Antibody variants against a flavin reductase family protein

The antibody Fv followed here covers a mixed surface on a flavin reductase family protein from Alphaproteobacteria: a helix near the N-terminus, several strands bearing hydrophobic and polar side chains, and a helix and loop rich in arginine and lysine. Everything said here about structures and binding outcomes comes from computed predictions, with nothing measured.

Target sequence: MAQVEIVCEPRFINSHSFRTTMSKFATGVAVLTSLHEGQRFGMTINSLTSVSLDPHQILVCLNQGSATGNAIRSSGRFAVNLLDRDQQDVARSFVGRDAKRFDCTACTTSVAGLPLVEGALAYLVCRVSDILPSGDHDIVIGDVVECWQRDGEPLVFYSGAYGSFESDALRLRACGTSA

Starting antibody: VH: EVQLVESGGGLVQPGGSLRLSCAASGFIFIDYYMNWVRQAPGKGLEWVGEILTKPNLYTTHYAESVKGRFTISRDDSKNSLYLQMNSLKTEDTAVYYCAREEGNNNLKFIPDYDMNPWGQGTTVTVSS VL: DIVMTQTPLSLSVTPGQPASISCKSSQSVQSDSLKNLLNWVLQKPGQSPQRLIYEVSNRSSGVPDRFSGSGSGTDFTLKISRVEAEDVGVYYCMQSLKGLTFGQGTKLEIK

This is the structural model for those sequences.
Amino acid sequence: MAQVEIVCEPRFINSHSFRTTMSKFATGVAVLTSLHEGQRFGMTINSLTSVSLDPHQILVCLNQGSATGNAIRSSGRFAVNLLDRDQQDVARSFVGRDAKRFDCTACTTSVAGLPLVEGALAYLVCRVSDILPSGDHDIVIGDVVECWQRDGEPLVFYSGAYGSFESDALRLRACGTSA
Amino acid sequence: EVQLVESGGGLVQPGGSLRLSCAASGFIFIDYYMNWVRQAPGKGLEWVGEILTKPNLYTTHYAESVKGRFTISRDDSKNSLYLQMNSLKTEDTAVYYCAREEGNNNLKFIPDYDMNPWGQGTTVTVSS
Amino acid sequence: DIVMTQTPLSLSVTPGQPASISCKSSQSVQSDSLKNLLNWVLQKPGQSPQRLIYEVSNRSSGVPDRFSGSGSGTDFTLKISRVEAEDVGVYYCMQSLKGLTFGQGTKLEIK
């Protein structure tokens, strides 16, 4: 029996290979917002997942110890603001130390009083249902209590870069060809 | 690949001025804090200063030994970092490196560009 | 300001033997995401500095697995399990939480 047997040179898992591999998963970009004791909190994320249709649930994954994560744990509430393709500067303003966050970003207010990023493509307002620690992150499960969306194009993140989305349906319509 | 190329070094008299440049390529320059680091002959690495990004209003910080004399700037449209050095002293004699600061983006799944984030250096000699 | 203190400042090692370098920070180098922004940098003779290890224990691409980093709190260690001739140079610990500040350096030489 002839085989190319020793195919199994293992691909080593380490921080570099894990991060590089995961960077191939294109995502939207959001700003997570909360309010605690009158103070606004926010951070840029891309770890949003839809969880359940009944009840309406999503999750986000947050580094343990973040100020926004602590505010969410204490208040039991948060909003996820899905960013528009033209909002790269908003995404960047909720990243890093000394970030200006709300000083440079206009917000409106949800019915429940949470900050909502002005110009966002959509938002989900959530009540915390559960928080599950996993490794160096917390999985925050939220029951969606308010949502809103508009027409527009999303801000996309892929391989460390911000970009935009172009659907095949839009490209095919732009060609103007009838079959 | 990540590349940082310093230029503008040379011989200058005490009290003089010199402007260093660093051309960056191979990464998204506008997303990274940038630093100047120097190394005097026979000595260790010494941080000179940093410049943050546009969302941080390009805030700068400096080592005490250069504060008031050196100014860091960046031009994101040219992927370039600059160091303006005024009132130079003999103690400023060193090889000057530009360096990218790691870990400044908290979005997950950012590729780890495992290139050397340091340039080749440019030599500044301050002598009478 | 965060002060980084390395020990020893010099090492002479027989090829094939282990080496260990200690680094202490004057205050926490932990970010809001609970990651310690502690790095190890090697400058080989006549060359620019190069990163070996970031976030305490992650090897940069191309760094052999005989290099390992560890630590917690304010105490960090770089270990080389078997020193080779190509490992000669000056090793710096460096924090990257607030600017870049360096330890004094540890010169590694072959006996």

Antibody residues carry the prefix H: for the heavy chain or L: for the light chain, and unprefixed residues belong to the target. Numbering is sequential along each chain and follows no antibody scheme. Each variant is made from the running best, initially the starting antibody, and compared with it. Replacements come in pairs, so an outcome belongs to the pair.

The first variant changes H:glycine 103 to proline in CDR-H3 and L:leucine 34 to glycine in CDR-L1. H:Gly103 has no lasting contact with the target, while L:Leu34 rests against Gln64. The pair is predicted to strengthen binding greatly and becomes the running best. The proline grazes Val95 and Gly96, and the new glycine lies lightly along Gln64, Gly65 and Ser66. Elsewhere H:Ile28 reaches Ala161, and H:Lys54 loses its salt bridge to Asp89. Such light contacts hardly explain the gain, though proline may stiffen CDR-H3 and glycine may ease crowding.

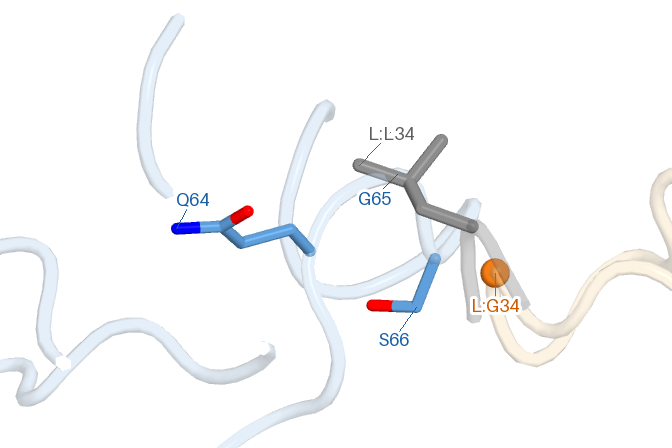
L:leucine 34 to glycine beside Gln64, Gly65 and Ser66, with the old binder laid onto the new pose, the old side chain gray, the new residue orange and the target blue. Each close-up shows one of several predicted models, with close polar atoms joined by dashes; the text goes by what most predictions agree on, which may be fewer bonds.

The next variant takes H:leucine 107 to glycine in CDR-H3 and L:tyrosine 54 to arginine in the framework. The leucine nestles among Thr44, Ile45, Asn46, Phe157 and Tyr162, and the tyrosine lies against Arg19 and hydrogen-bonds to it. This is computed to be highly unfavorable. Neither new residue holds a contact. Glycine probably leaves a hydrophobic patch uncovered, and arginine may be repelled by Arg19.

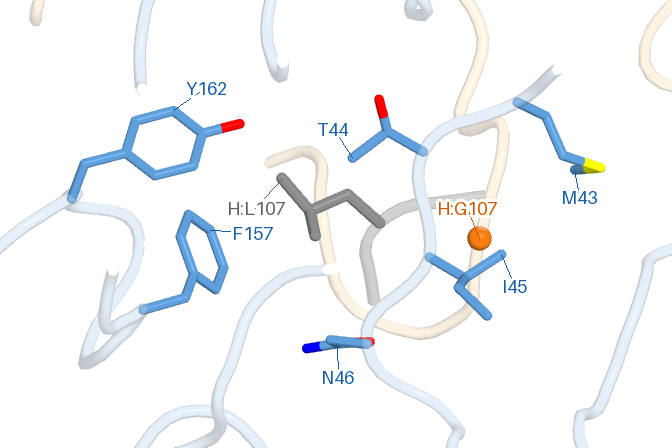
H:leucine 107 to glycine, with Thr44, Ile45, Asn46, Phe157 and Tyr162.

H:aspartate 31 to glutamine, in CDR-H1, is paired with H:lysine 108 to asparagine, in CDR-H3. The aspartate forms a salt bridge with Arg92. The lysine hydrogen-bonds to Asn63 and His137, and through its backbone to Asn46. These replacements are predicted to weaken binding sharply. Glutamine bonds to the Gly160 backbone instead, and asparagine keeps only the Asn46 bond. Lost charge pairing and shorter reach are plausible causes.

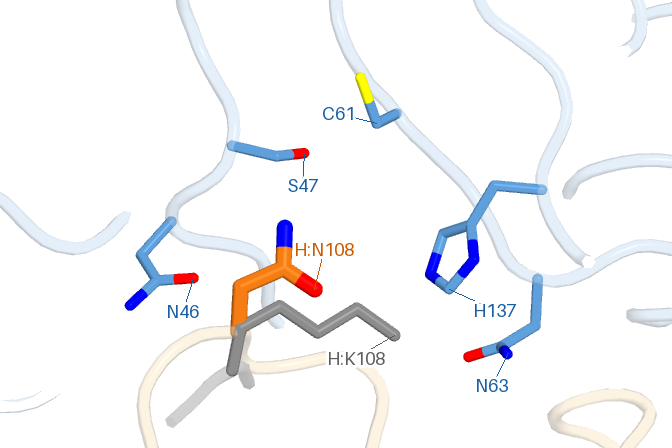
H:lysine 108 to asparagine near Asn46, Asn63 and His137.

Another variant changes H:leucine 57 to aspartate in CDR-H2 and H:phenylalanine 109 to tyrosine in CDR-H3. The leucine touches Lys100, and the phenylalanine sits on Phe18, Met22 and Ser23 of the N-terminal helix. The result is computed to be favorable, and both replacements are carried forward. Aspartate adds a salt bridge to Lys100, while tyrosine covers Phe18, Arg19 and Met22. The gain may come from matching the lysine's charge, from the ring's altered seating, or from both.

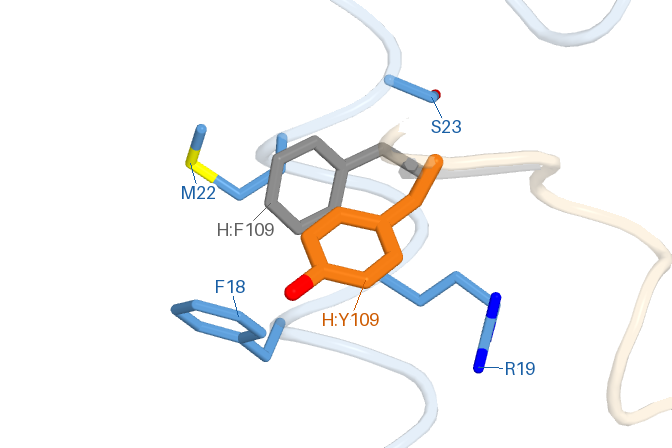
H:phenylalanine 109 to tyrosine against Phe18, Arg19, Met22 and Ser23.

Next come H:proline 111 to tyrosine in CDR-H3 and L:serine 33 to leucine in CDR-L1. The proline fits against Thr20, Ser23 and Ser159, and the serine only brushes Asn63 and Ser66. The variant is predicted to weaken binding greatly. Although leucine reaches Met43, tyrosine gives up the proline's contacts and merely skims Arg19 and Val95. A compact, rigid residue probably suits this part of CDR-H3 better than a large ring.

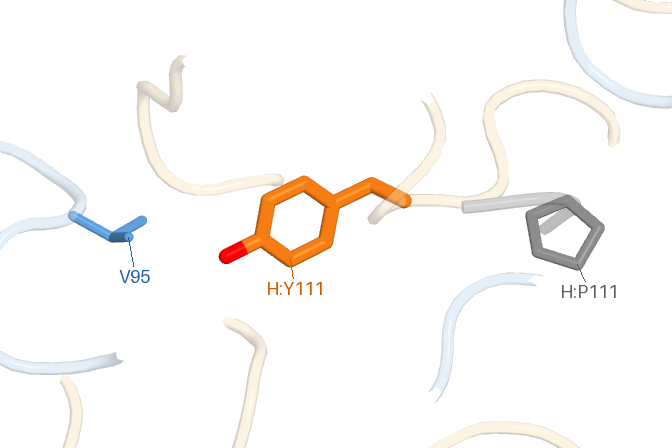
H:proline 111 to tyrosine near Val95, with the old binder laid onto the new pose.

In the light chain, L:glycine 34 to glutamine is combined with L:serine 61 to threonine in CDR-L2. The glycine lightly touches the stretch from Asn63 to Ser66, and the serine contacts His16. This combination is computed to be unfavorable. Threonine retains His16 and glutamine grazes Gly65 and Asn70, but L:Asp32 loses its backbone hydrogen bond and packing with Ala67. A side chain at L:34 may hinder the close approach of CDR-L1.

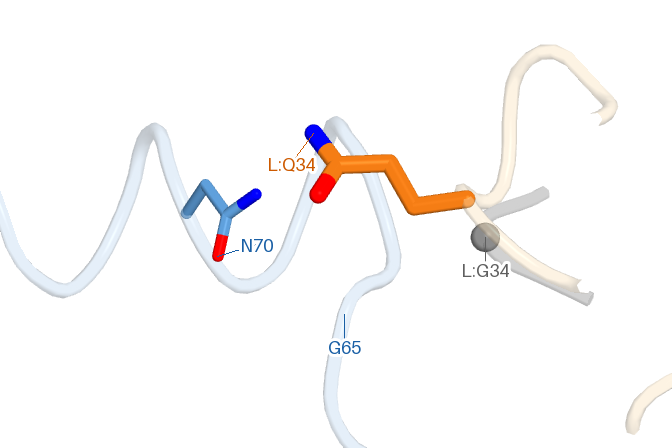
L:glycine 34 to glutamine near Gly65 and Asn70, with the old binder laid onto the new pose.

The following variant takes H:tyrosine 109 to glutamine and L:serine 33 to glycine. The tyrosine covers Phe18, Arg19 and Met22, while the serine has faint contact with Asn63 and Ser66. Together the replacements are predicted to weaken binding. Glycine keeps the same faint contacts. Glutamine touches Met22 and Ser23 and hydrogen-bonds to Asn46 but leaves Phe18 and Arg19, suggesting that a polar bond does not make up for the ring's packing.

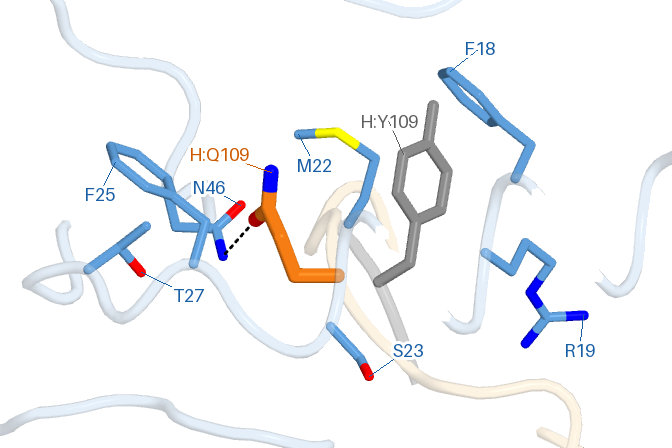
H:tyrosine 109 to glutamine, with Phe18, Arg19, Met22, Ser23 and Asn46.

Within CDR-H3, H:asparagine 105 to threonine accompanies H:isoleucine 110 to glutamine. The asparagine leans on Val95, and the isoleucine on Phe157 and Gly160. The variant is computed to be favorable and becomes the running best. Threonine touches Val95 more lightly, and glutamine keeps the isoleucine's partners. The contacts do not explain the improvement.

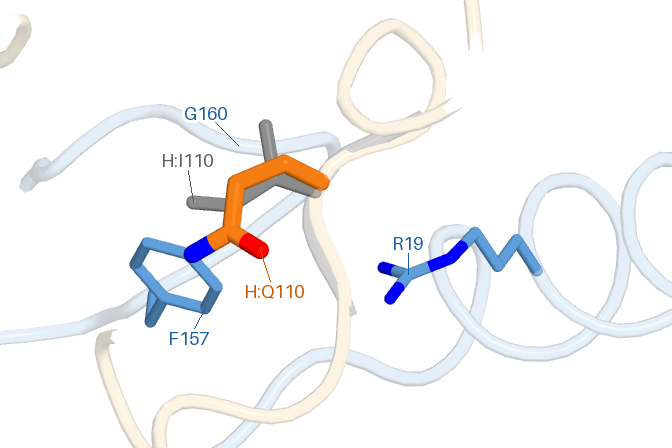
H:isoleucine 110 to glutamine near Arg19, Phe157 and Gly160.

H:aspartate 57 to asparagine is then tried with H:leucine 107 to tryptophan. The aspartate pairs with Lys100, and the leucine occupies its patch by Ile45, Phe157 and Tyr162. The outcome is computed to be strongly unfavorable. Asparagine loses the salt bridge. Tryptophan reaches Val29 but leaves Ile45, and neighboring H:Lys108 loses its backbone bond to Asn46. The bulky ring may displace the loop, adding to the likely cost of the missing charge.

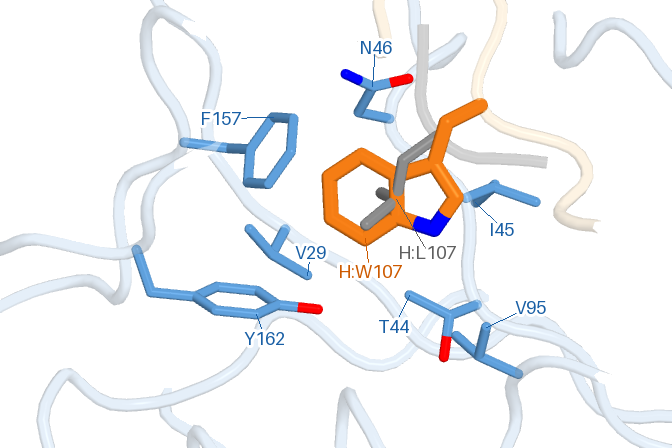
H:leucine 107 to tryptophan among Val29, Ile45, Asn46, Phe157 and Tyr162.

Another CDR-H3 variant changes H:asparagine 106 to aspartate and H:tyrosine 109 to methionine. The asparagine contacts Met43, and the tyrosine lies on Phe18, Arg19 and Met22. This pair is predicted to weaken binding substantially. Aspartate gains hydrogen bonds to Asn63 and His137, while methionine keeps Met22 but trades Phe18 and Arg19 for Phe25 and Thr27. The new bonds may not repay the loss of the ring or the cost of stripping water from a carboxylate.

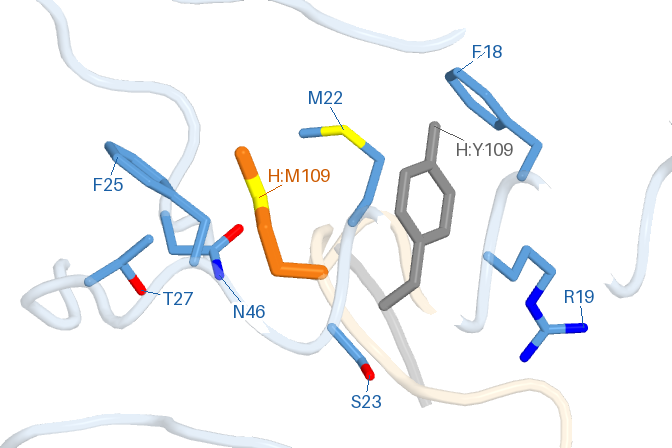
H:tyrosine 109 to methionine, with Phe18, Arg19, Met22, Phe25 and Thr27.

In the same loop, H:glutamate 101 to arginine comes with H:leucine 107 to isoleucine. The glutamate makes a salt bridge with Arg97, and the leucine contacts Thr44, Ile45, Asn46, Phe157 and Tyr162. These replacements are computed to be very unfavorable. The arginine finds no stable partner, and isoleucine misses Tyr162. A positive charge facing Arg97 is probably costly, and isoleucine's branching near the backbone may fit the patch less well.

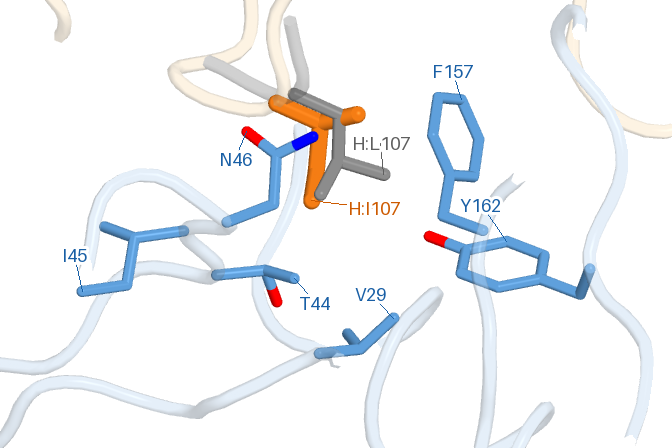
H:leucine 107 to isoleucine beside Thr44, Ile45, Asn46, Phe157 and Tyr162.

H:lysine 108 to glycine is combined with H:glutamine 110 to leucine. The lysine engages His137 and, through its backbone, Asn46, while the glutamine touches Phe157 and Gly160. The pair is computed to be highly unfavorable. Leucine keeps the glutamine's partners and glycine keeps the Asn46 bond, but the His137 contact disappears. That loss, with added loop flexibility, is a likely cause.

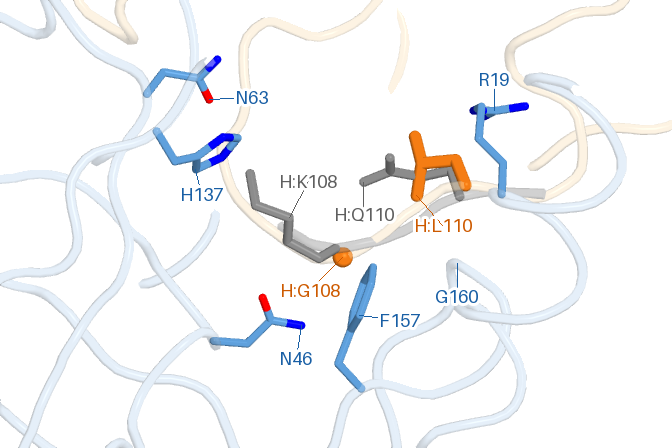
H:glutamine 110 to leucine and H:lysine 108 to glycine, with Asn46, His137, Phe157 and Gly160.

The next pair is H:aspartate 31 to glutamate and, in CDR-H3, H:aspartate 114 to asparagine. H:Asp31 pairs with Arg92, while H:Asp114 hydrogen-bonds to His16 and lies against it and Arg19. The variant is predicted to weaken binding markedly. Glutamate preserves the salt bridge, though H:Ile30 no longer rests on Arg92, and asparagine keeps only a glancing contact with His16. Side-chain length at H:31 and negative charge near Arg19 may both matter.

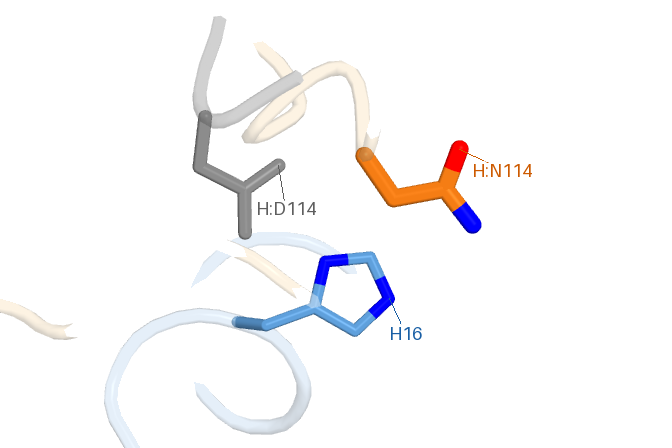
H:aspartate 114 to asparagine near His16, with the old binder laid onto the new pose.

H:aspartate 31 to glutamine returns alongside H:leucine 107 to phenylalanine. The old residues hold Arg92 and the patch around Phe157, respectively. The variant is predicted to weaken binding. Glutamine again exchanges the salt bridge for a bond to the Gly160 backbone. Phenylalanine keeps all the leucine's partners and adds Val29, but H:Tyr109 loses Arg19. Either the lost charge or the extra bulk could be responsible.

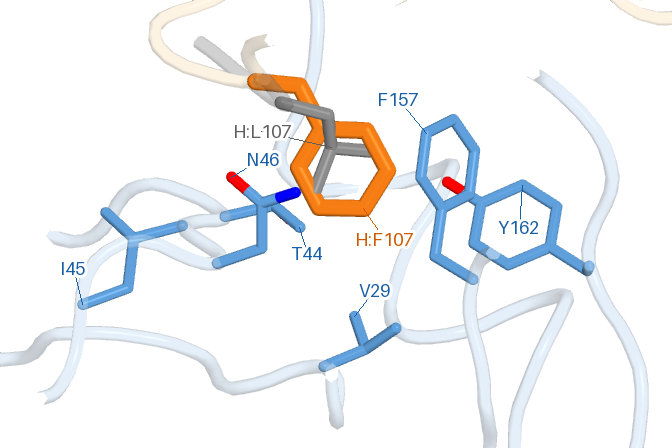
H:leucine 107 to phenylalanine among Val29, Thr44, Ile45, Phe157 and Tyr162.

H:leucine 107 to isoleucine is also paired with H:tyrosine 109 to histidine. The leucine's partners include Tyr162, and those of H:Tyr109 are Phe18, Arg19 and Met22. This is computed to be unfavorable. Isoleucine again misses Tyr162, histidine touches only Met22 and Ser23, and H:Lys108 loses its hydrogen bond to His137. Poorer packing on both sides of the lysine seems the likely reason.

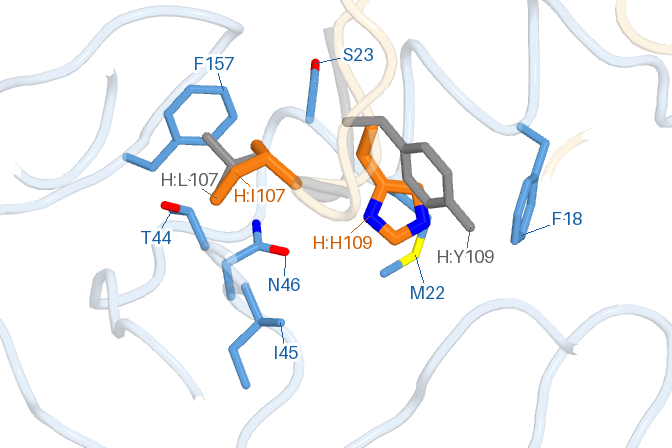
H:leucine 107 to isoleucine and H:tyrosine 109 to histidine, with Phe18, Met22, Ser23, Ile45 and Phe157.

The best design overall carries H:Asp57, H:Pro103, H:Thr105, H:Tyr109, H:Gln110 and L:Gly34. Together these replacements are predicted to strengthen binding greatly over the start, and the interface is modelled with confidence.

Final antibody: VH: EVQLVESGGGLVQPGGSLRLSCAASGFIFIDYYMNWVRQAPGKGLEWVGEILTKPNDYTTHYAESVKGRFTISRDDSKNSLYLQMNSLKTEDTAVYYCAREEPNTNLKYQPDYDMNPWGQGTTVTVSS VL: DIVMTQTPLSLSVTPGQPASISCKSSQSVQSDSGKNLLNWVLQKPGQSPQRLIYEVSNRSSGVPDRFSGSGSGTDFTLKISRVEAEDVGVYYCMQSLKGLTFGQGTKLEIK

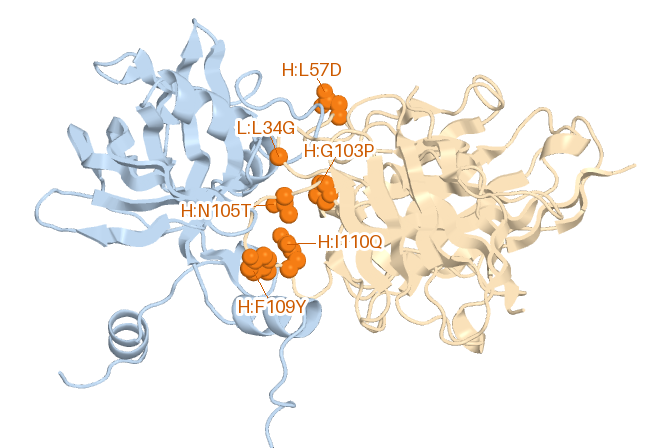
The whole final complex, with the target pale blue, the binder pale orange and side chains that differ from the start as orange spheres.

The predictions favor a binder whose CDR-H3 spans the target's strands and N-terminal helix: leucine at H:107 against Ile45, Phe157 and Tyr162, lysine at H:108 reaching His137, tyrosine at H:109 on Phe18, Arg19 and Met22, and a compact proline at H:111. They also favor acids facing the basic residues, with H:Asp31 at Arg92, H:Glu50 and H:Glu101 at Arg97, H:Asp57 at Lys100, and H:Asp114 by His16 and Arg19. Proline at H:103 and glycine at L:34 appear to suit the loops. The predictions argue against neutralizing or reversing the acids, changing the size or branching of H:Leu107, shortening H:Lys108, or pulling H:109 off Phe18, even where new hydrogen bonds appear. Because the replacements come in pairs, each preference at a single position remains an inference.